The target is a NUDIX domain-containing protein from Bacillota.

Target sequence: MNNLIRIGVGALVQDDCNRILLVKHGYRSYWYDRWILPGGMLEPGETLVDCAKREVFEETGLEVVIGPHLITFERIVKTETGVILHVVYVDFWARAIGGILAPGDDVGEAMWAKVEELSKLWPAIHEDTQIILRAANLLPLMHGDRDGDR

Starting binder sequence: MKFPDIKSEEDLEKLFREFKKAMKKASPEERREIIKFLSDVTKEILEYDVHLGMFAADLLEKFLQ

All structures and effects described here are model predictions, untested by experiment.

## Step 1: E13→K/I35→L/V50→A/L64→K

E13→K/I35→L/V50→A/L64→K came out far behind the starting design, the first reference, in the prediction. Binder I35 and L64 had rested against target T79, and binder V50 against target M41. Putting a charge at 64 may have spoiled that packing, but the variant could not be placed reliably.

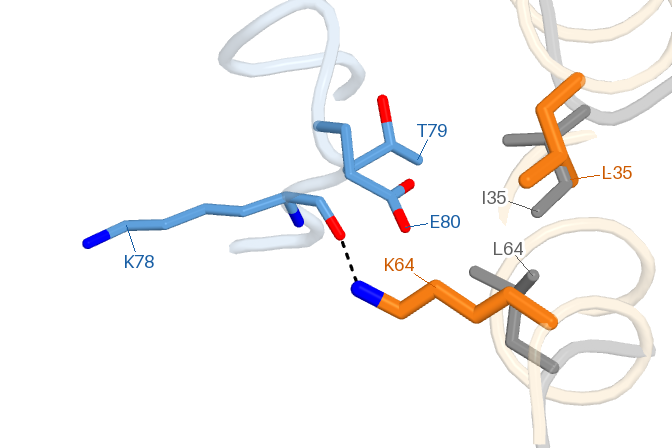
L64→K and I35→L near target K78, T79 and E80, with old side chains in gray, new ones in orange and target residues in blue. The close-ups each come from a single predicted structure, whose polar contacts are dashed; only those that persist from model to model count as bonds in the text.

## Step 2: K43→W/F55→V/D58→Q

The calculation strongly disfavored K43→W/F55→V/D58→Q. In the reference, binder K43 lay against target I84, F55 against target S29 and W31, and D58 formed a salt bridge with target R75. No dependable pose emerged, so the missing ring and acidic charge are only possible causes.

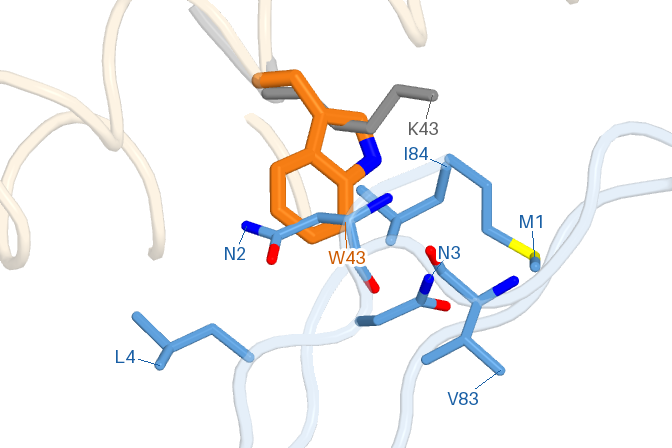
K43→W, with the variant overlaid on the reference pose, near target N2, V83 and I84.

## Step 3: R31→H/R32→K/F55→Y/A57→W

R31→H/R32→K/F55→Y/A57→W was predicted to be highly deleterious. The binder's small A57 had sat against target L85, where tryptophan plausibly lacked room, although the new complex was too uncertain to show this.

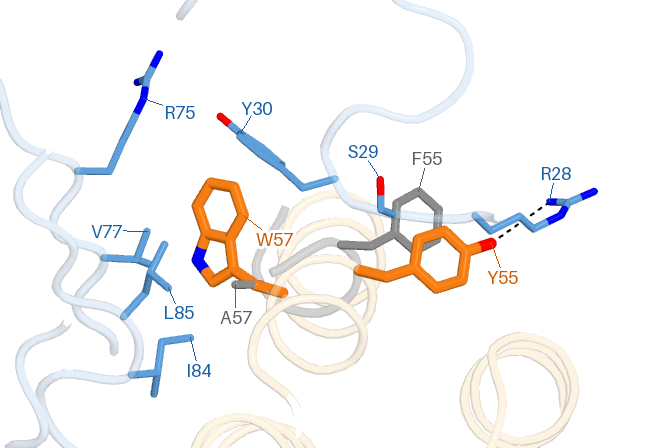
F55→Y and A57→W near target S29, Y30, V77 and L85.

## Step 4: S39→N/L46→S/V50→A

Predicted binding was much weaker with S39→N/L46→S/V50→A. Binder S39 had hydrogen-bonded to target T79, while L46 and V50 covered target L85 and M41, respectively. Shrinking both hydrophobic side chains may have cost packing, but the model found no trustworthy placement.

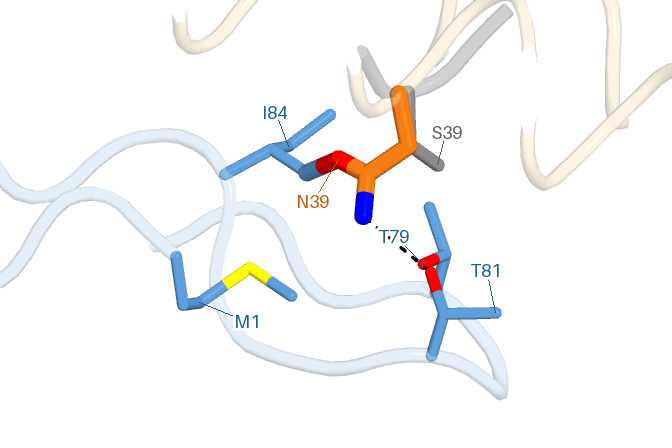
S39→N near target T79, T81 and I84.

## Step 5: K36→A/K43→L/E61→D

K36→A/K43→L/E61→D fell far behind in the prediction. Binder L43 still met target I84, but A36 lost touch with target T81. Binder D61 kept contact with target V77 while giving up the salt bridge to target R75, suggesting that aspartate had the charge but lacked the reach.

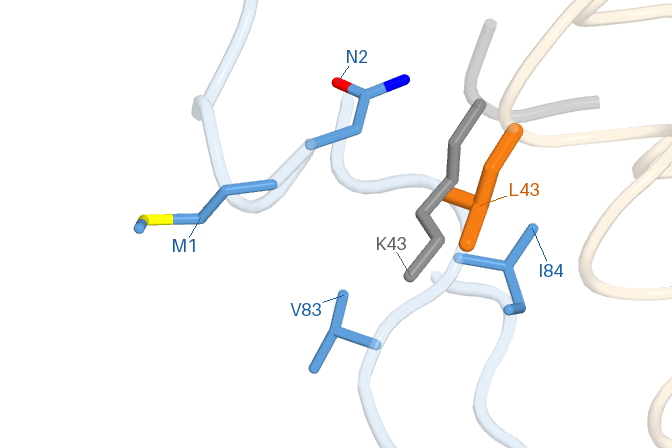
K43→L near target N2, V83 and I84.

## Step 6: E10→D/I35→F/S39→E

E10→D/I35→F/S39→E was heavily disfavored by the calculation. Binder E39 hydrogen-bonded to target T79 and T81, yet binder positions 35, 36 and 60 lost packing against that same loop. The larger side chains may have kept the loop from settling against the binder.

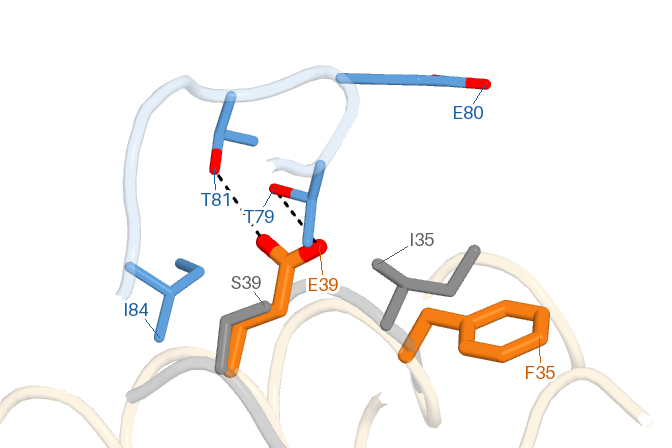
S39→E and I35→F near target T79, E80 and T81.

## Step 7: I35→L/L46→F/E47→K

With I35→L/L46→F/E47→K, predicted binding weakened sharply. Binder L35 did not reproduce isoleucine's contacts with target T79 and E80. Binder F46 leaned on target R6 and L85, but the backbone hydrogen bond to R6 disappeared. Side-chain shape seemed to matter beyond hydrophobicity alone.

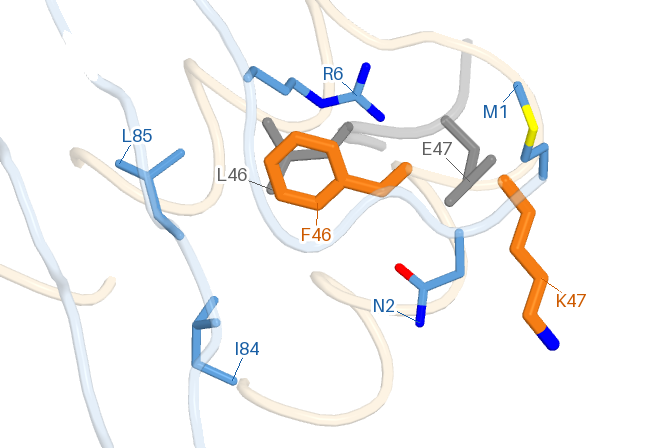
L46→F and E47→K near target M1, R6 and L85.

## Step 8: K43→D/L46→Y/F55→V

The prediction put K43→D/L46→Y/F55→V far behind the reference. The original side chains had met target I84, L85 and W31, among others. Shorter residues at binder 43 and 55 may have covered these nonpolar groups poorly, though the variant's position remained unresolved.

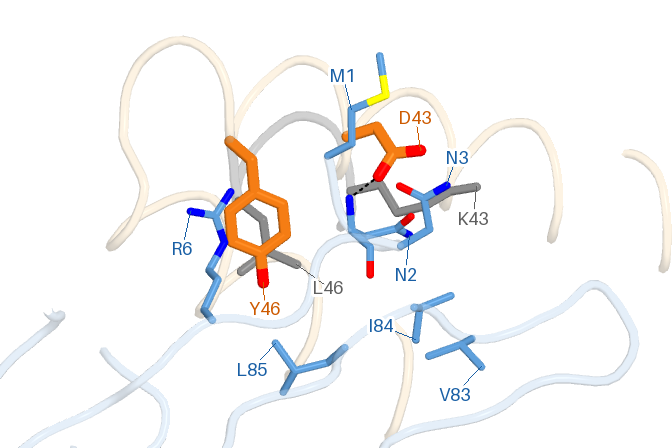
L46→Y and K43→D near target R6, I84 and L85.

## Step 9: E10→K/K43→E/K62→T

E10→K/K43→E/K62→T was predicted to be deleterious. Binder E43 still lay against target I84, and positions 10 and 62 made no persistent contact before or after. Binder F55 slipped off target S29, but the contacts otherwise explain little.

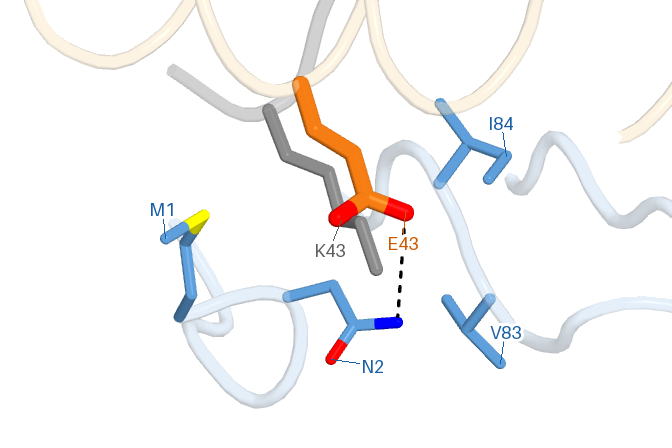
K43→E near target N2, V83 and I84.

## Step 10: K43→R/M54→Q/E61→P

K43→R/M54→Q/E61→P gave much weaker predicted binding, with no reliable pose. Binder M54 had nestled against target M41 and L85, a nonpolar patch probably less suited to glutamine. Proline at binder 61 removed the charge that paired with target R75 and may have distorted the third helix.

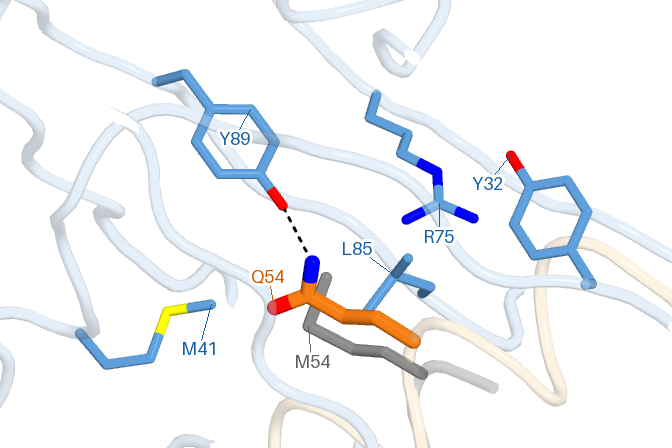
M54→Q near target M41, R75 and L85.

## Step 11: E9→P/T42→V/K43→R

E9→P/T42→V/K43→R came out ahead in the prediction, and all three replacements passed into the new reference. Binder R43 kept lysine's contact with target I84 and added hydrogen bonds to target T81, including its backbone. Arginine suits such a loop, offering a stem for packing and a tip rich in hydrogen-bond donors. Its presence in step 10 suggests that the accompanying replacements caused that setback.

Binder V42 gave target I84 a more nonpolar neighbor, while P9 stayed against target Y27 and R28 but left S29. Elsewhere, binder S39 gained packing with target T81, and V50 lost target M41. No single replacement can take the credit.

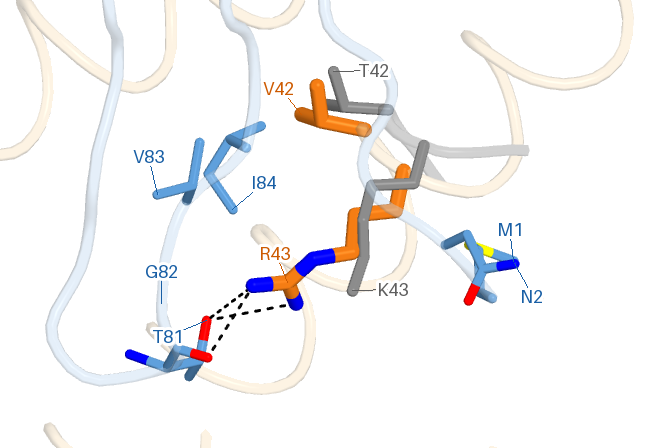
K43→R and T42→V near target T81, V83 and I84.

## Step 12: E47→S/L52→M/A57→L

Against the new reference, E47→S/L52→M/A57→L was strongly disfavored by the calculation. Binder E47 had touched target M1, and A57 target L85. The variant had no convincing placement, but as in step 3, crowding at binder 57 is a reasonable suspicion.

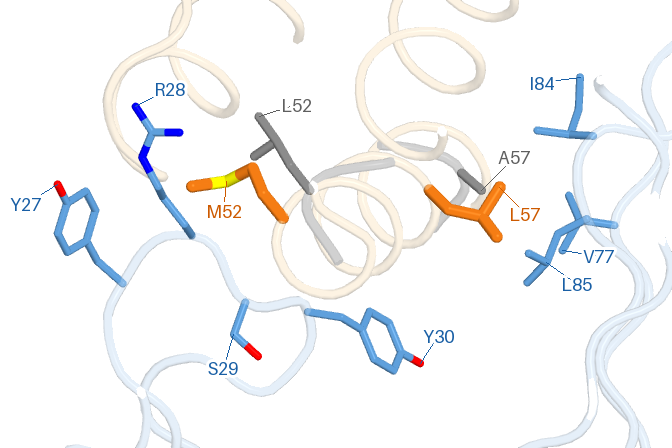
A57→L and L52→M near target Y27, V77 and L85.

## Step 13: L46→D/D49→S/D58→E

L46→D/D49→S/D58→E was predicted to be very deleterious. Binder D46 gained a salt bridge to target R6 but abandoned target I84 and L85. Binder E58 hydrogen-bonded to target H126 in place of contacts with target Y30 and R75. The new polar pairings apparently could not repay those losses.

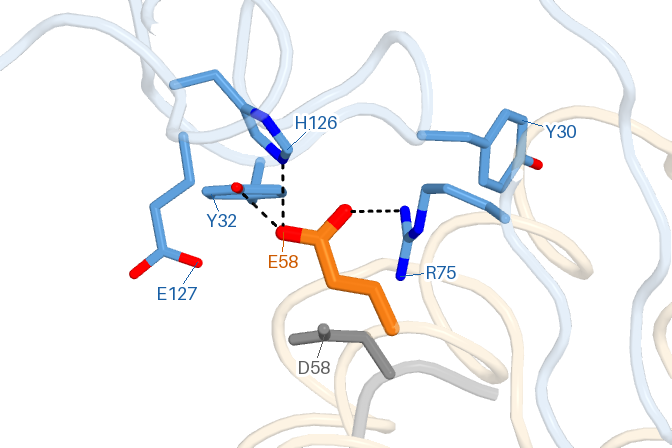
D58→E near target Y30, R75 and H126.

## Step 14: K7→W/R43→K/M54→I

Predicted binding was weaker for K7→W/R43→K/M54→I. Lysine at binder 43 lost the hydrogen bonds to target T81. Binder I54 held target L85 but no longer reached target W31 or M41, as the longer methionine had. Either loss could be responsible, while binder W7 made no lasting contact.

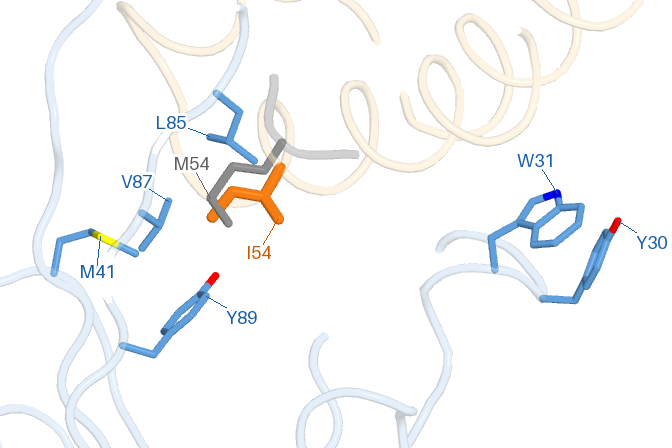
M54→I near target W31, M41 and L85.

## Step 15: E10→K/A57→G/L64→W

E10→K/A57→G/L64→W trailed far behind in the prediction, and its pose was uncertain. Glycine removed the binder methyl group facing target L85 and may have loosened the helix. Tryptophan may also have been too bulky where binder L64 had met target T79.

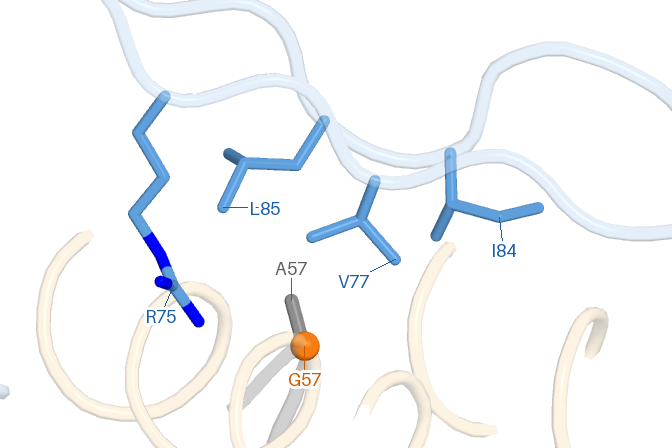
A57→G near target V77, I84 and L85.

## Step 16: S8→T/K36→A/L46→I/H51→N

The calculation favored S8→T/K36→A/L46→I/H51→N, and all four replacements joined the reference. Binder I46 retained packing with target I84 and L85 and restored the backbone hydrogen bond to target R6 seen in the starting design. Contacts faded between binder 8 and target Y27, binder 36 and target T81, and binder 51 and target W31. A better fit at 46 is thus a plausible explanation, though it was never tested alone.

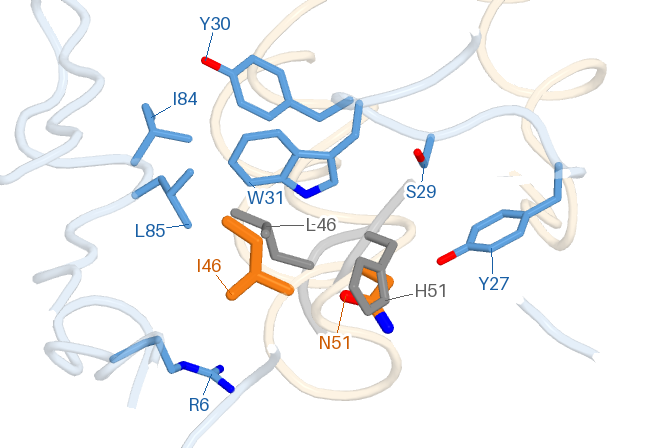
L46→I and H51→N near target R6, W31, I84 and L85.

## Step 17: E10→K/I46→T/E61→K

E10→K/I46→T/E61→K greatly weakened predicted binding. The smaller, more polar binder T46 only grazed target R6 and L85. Binder K61 set a positive charge beside target R75, probably turning attraction into repulsion. Binder D58 picked up a salt bridge to that arginine, but the reference's bridge from binder E13 to target R28 was lost.

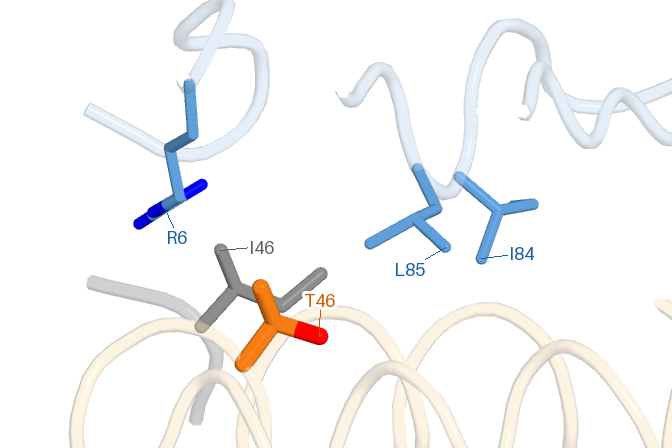
I46→T near target R6, I84 and L85.

## Step 18: R43→K/E47→T/D58→E/E61→D

The calculation placed R43→K/E47→T/D58→E/E61→D far behind. Binder K43 lost arginine's hydrogen bonds to target T81 and V83, and D61 again failed to bridge to target R75. Both replacements preserved charge, pointing to length and hydrogen-bond geometry as what mattered.

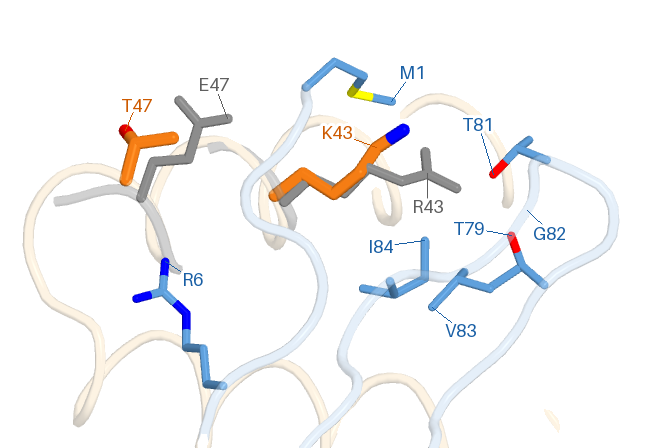
R43→K and E47→T near target R6, T81, V83 and I84.

## Step 19: E10→L/R32→F/M54→L

E10→L/R32→F/M54→L was predicted to be strongly deleterious. Binder L54 kept target L85 but lost target Y30, W31 and M41, along with a backbone hydrogen bond to target R75. Binder E13 also parted from target R28. Gains such as binder F32 against target E80 apparently did not compensate.

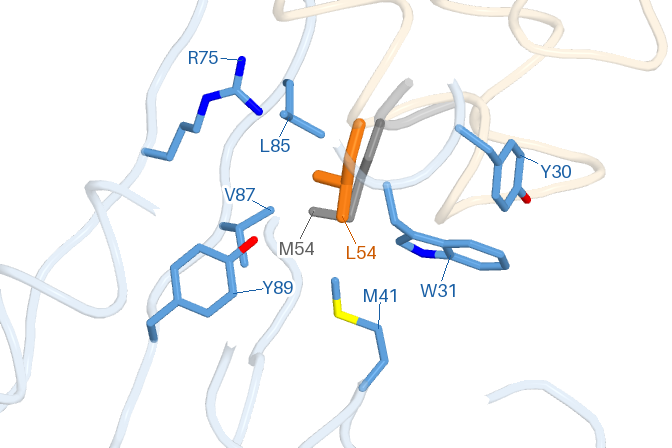
M54→L near target Y30, W31, M41 and L85.

## What this target wants

The best design was the reference from step 16, carrying S8→T/E9→P/K36→A/T42→V/K43→R/L46→I/H51→N. It came out far ahead of the start in the prediction, with a confidently modelled interface.

Final binder sequence: MKFPDIKTPEDLEKLFREFKKAMKKASPEERREIIAFLSDVVREIIEYDVNLGMFAADLLEKFLQ

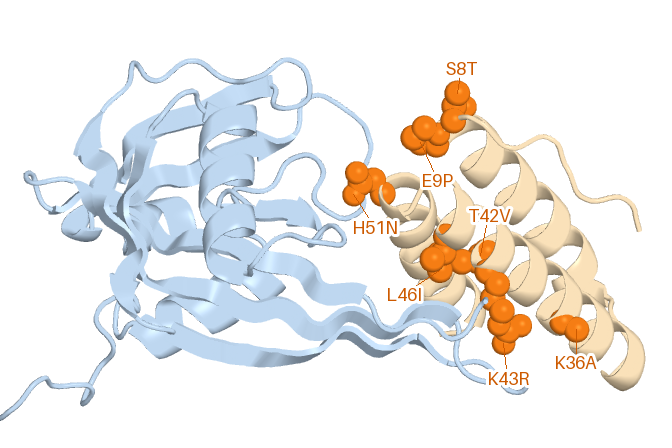
The final complex, with the target in pale blue, the binder in pale orange and side chains that differ from the start as orange spheres.

The predictions favor a binder whose second and third helices cover target I84 and L85 with closely fitting aliphatic side chains: V42, I46, A57 and L60. Binder 54 appears to need methionine, whose flexible chain spanned target Y30, W31, M41 and L85. Binder I35 and L64 add nonpolar packing at target T79, and the aromatic F55 rests against target R28 and S29.

Around that core, the predictions favor a small serine at binder 39 to hydrogen-bond with target T79 and T81, and arginine at 43 to engage the backbone of target T81 and V83. Glutamates at binder 61 and 13 pair with target R75 and R28, respectively.

Since replacements always came in groups, each preference is an inference. The calculations argue against bulk or glycine at binder 57, polar or aromatic residues at 46, branched or polar residues at 54, and a shortened or reversed charge at 61. They also discourage giving up the packing on target I84 and L85 for a new salt bridge.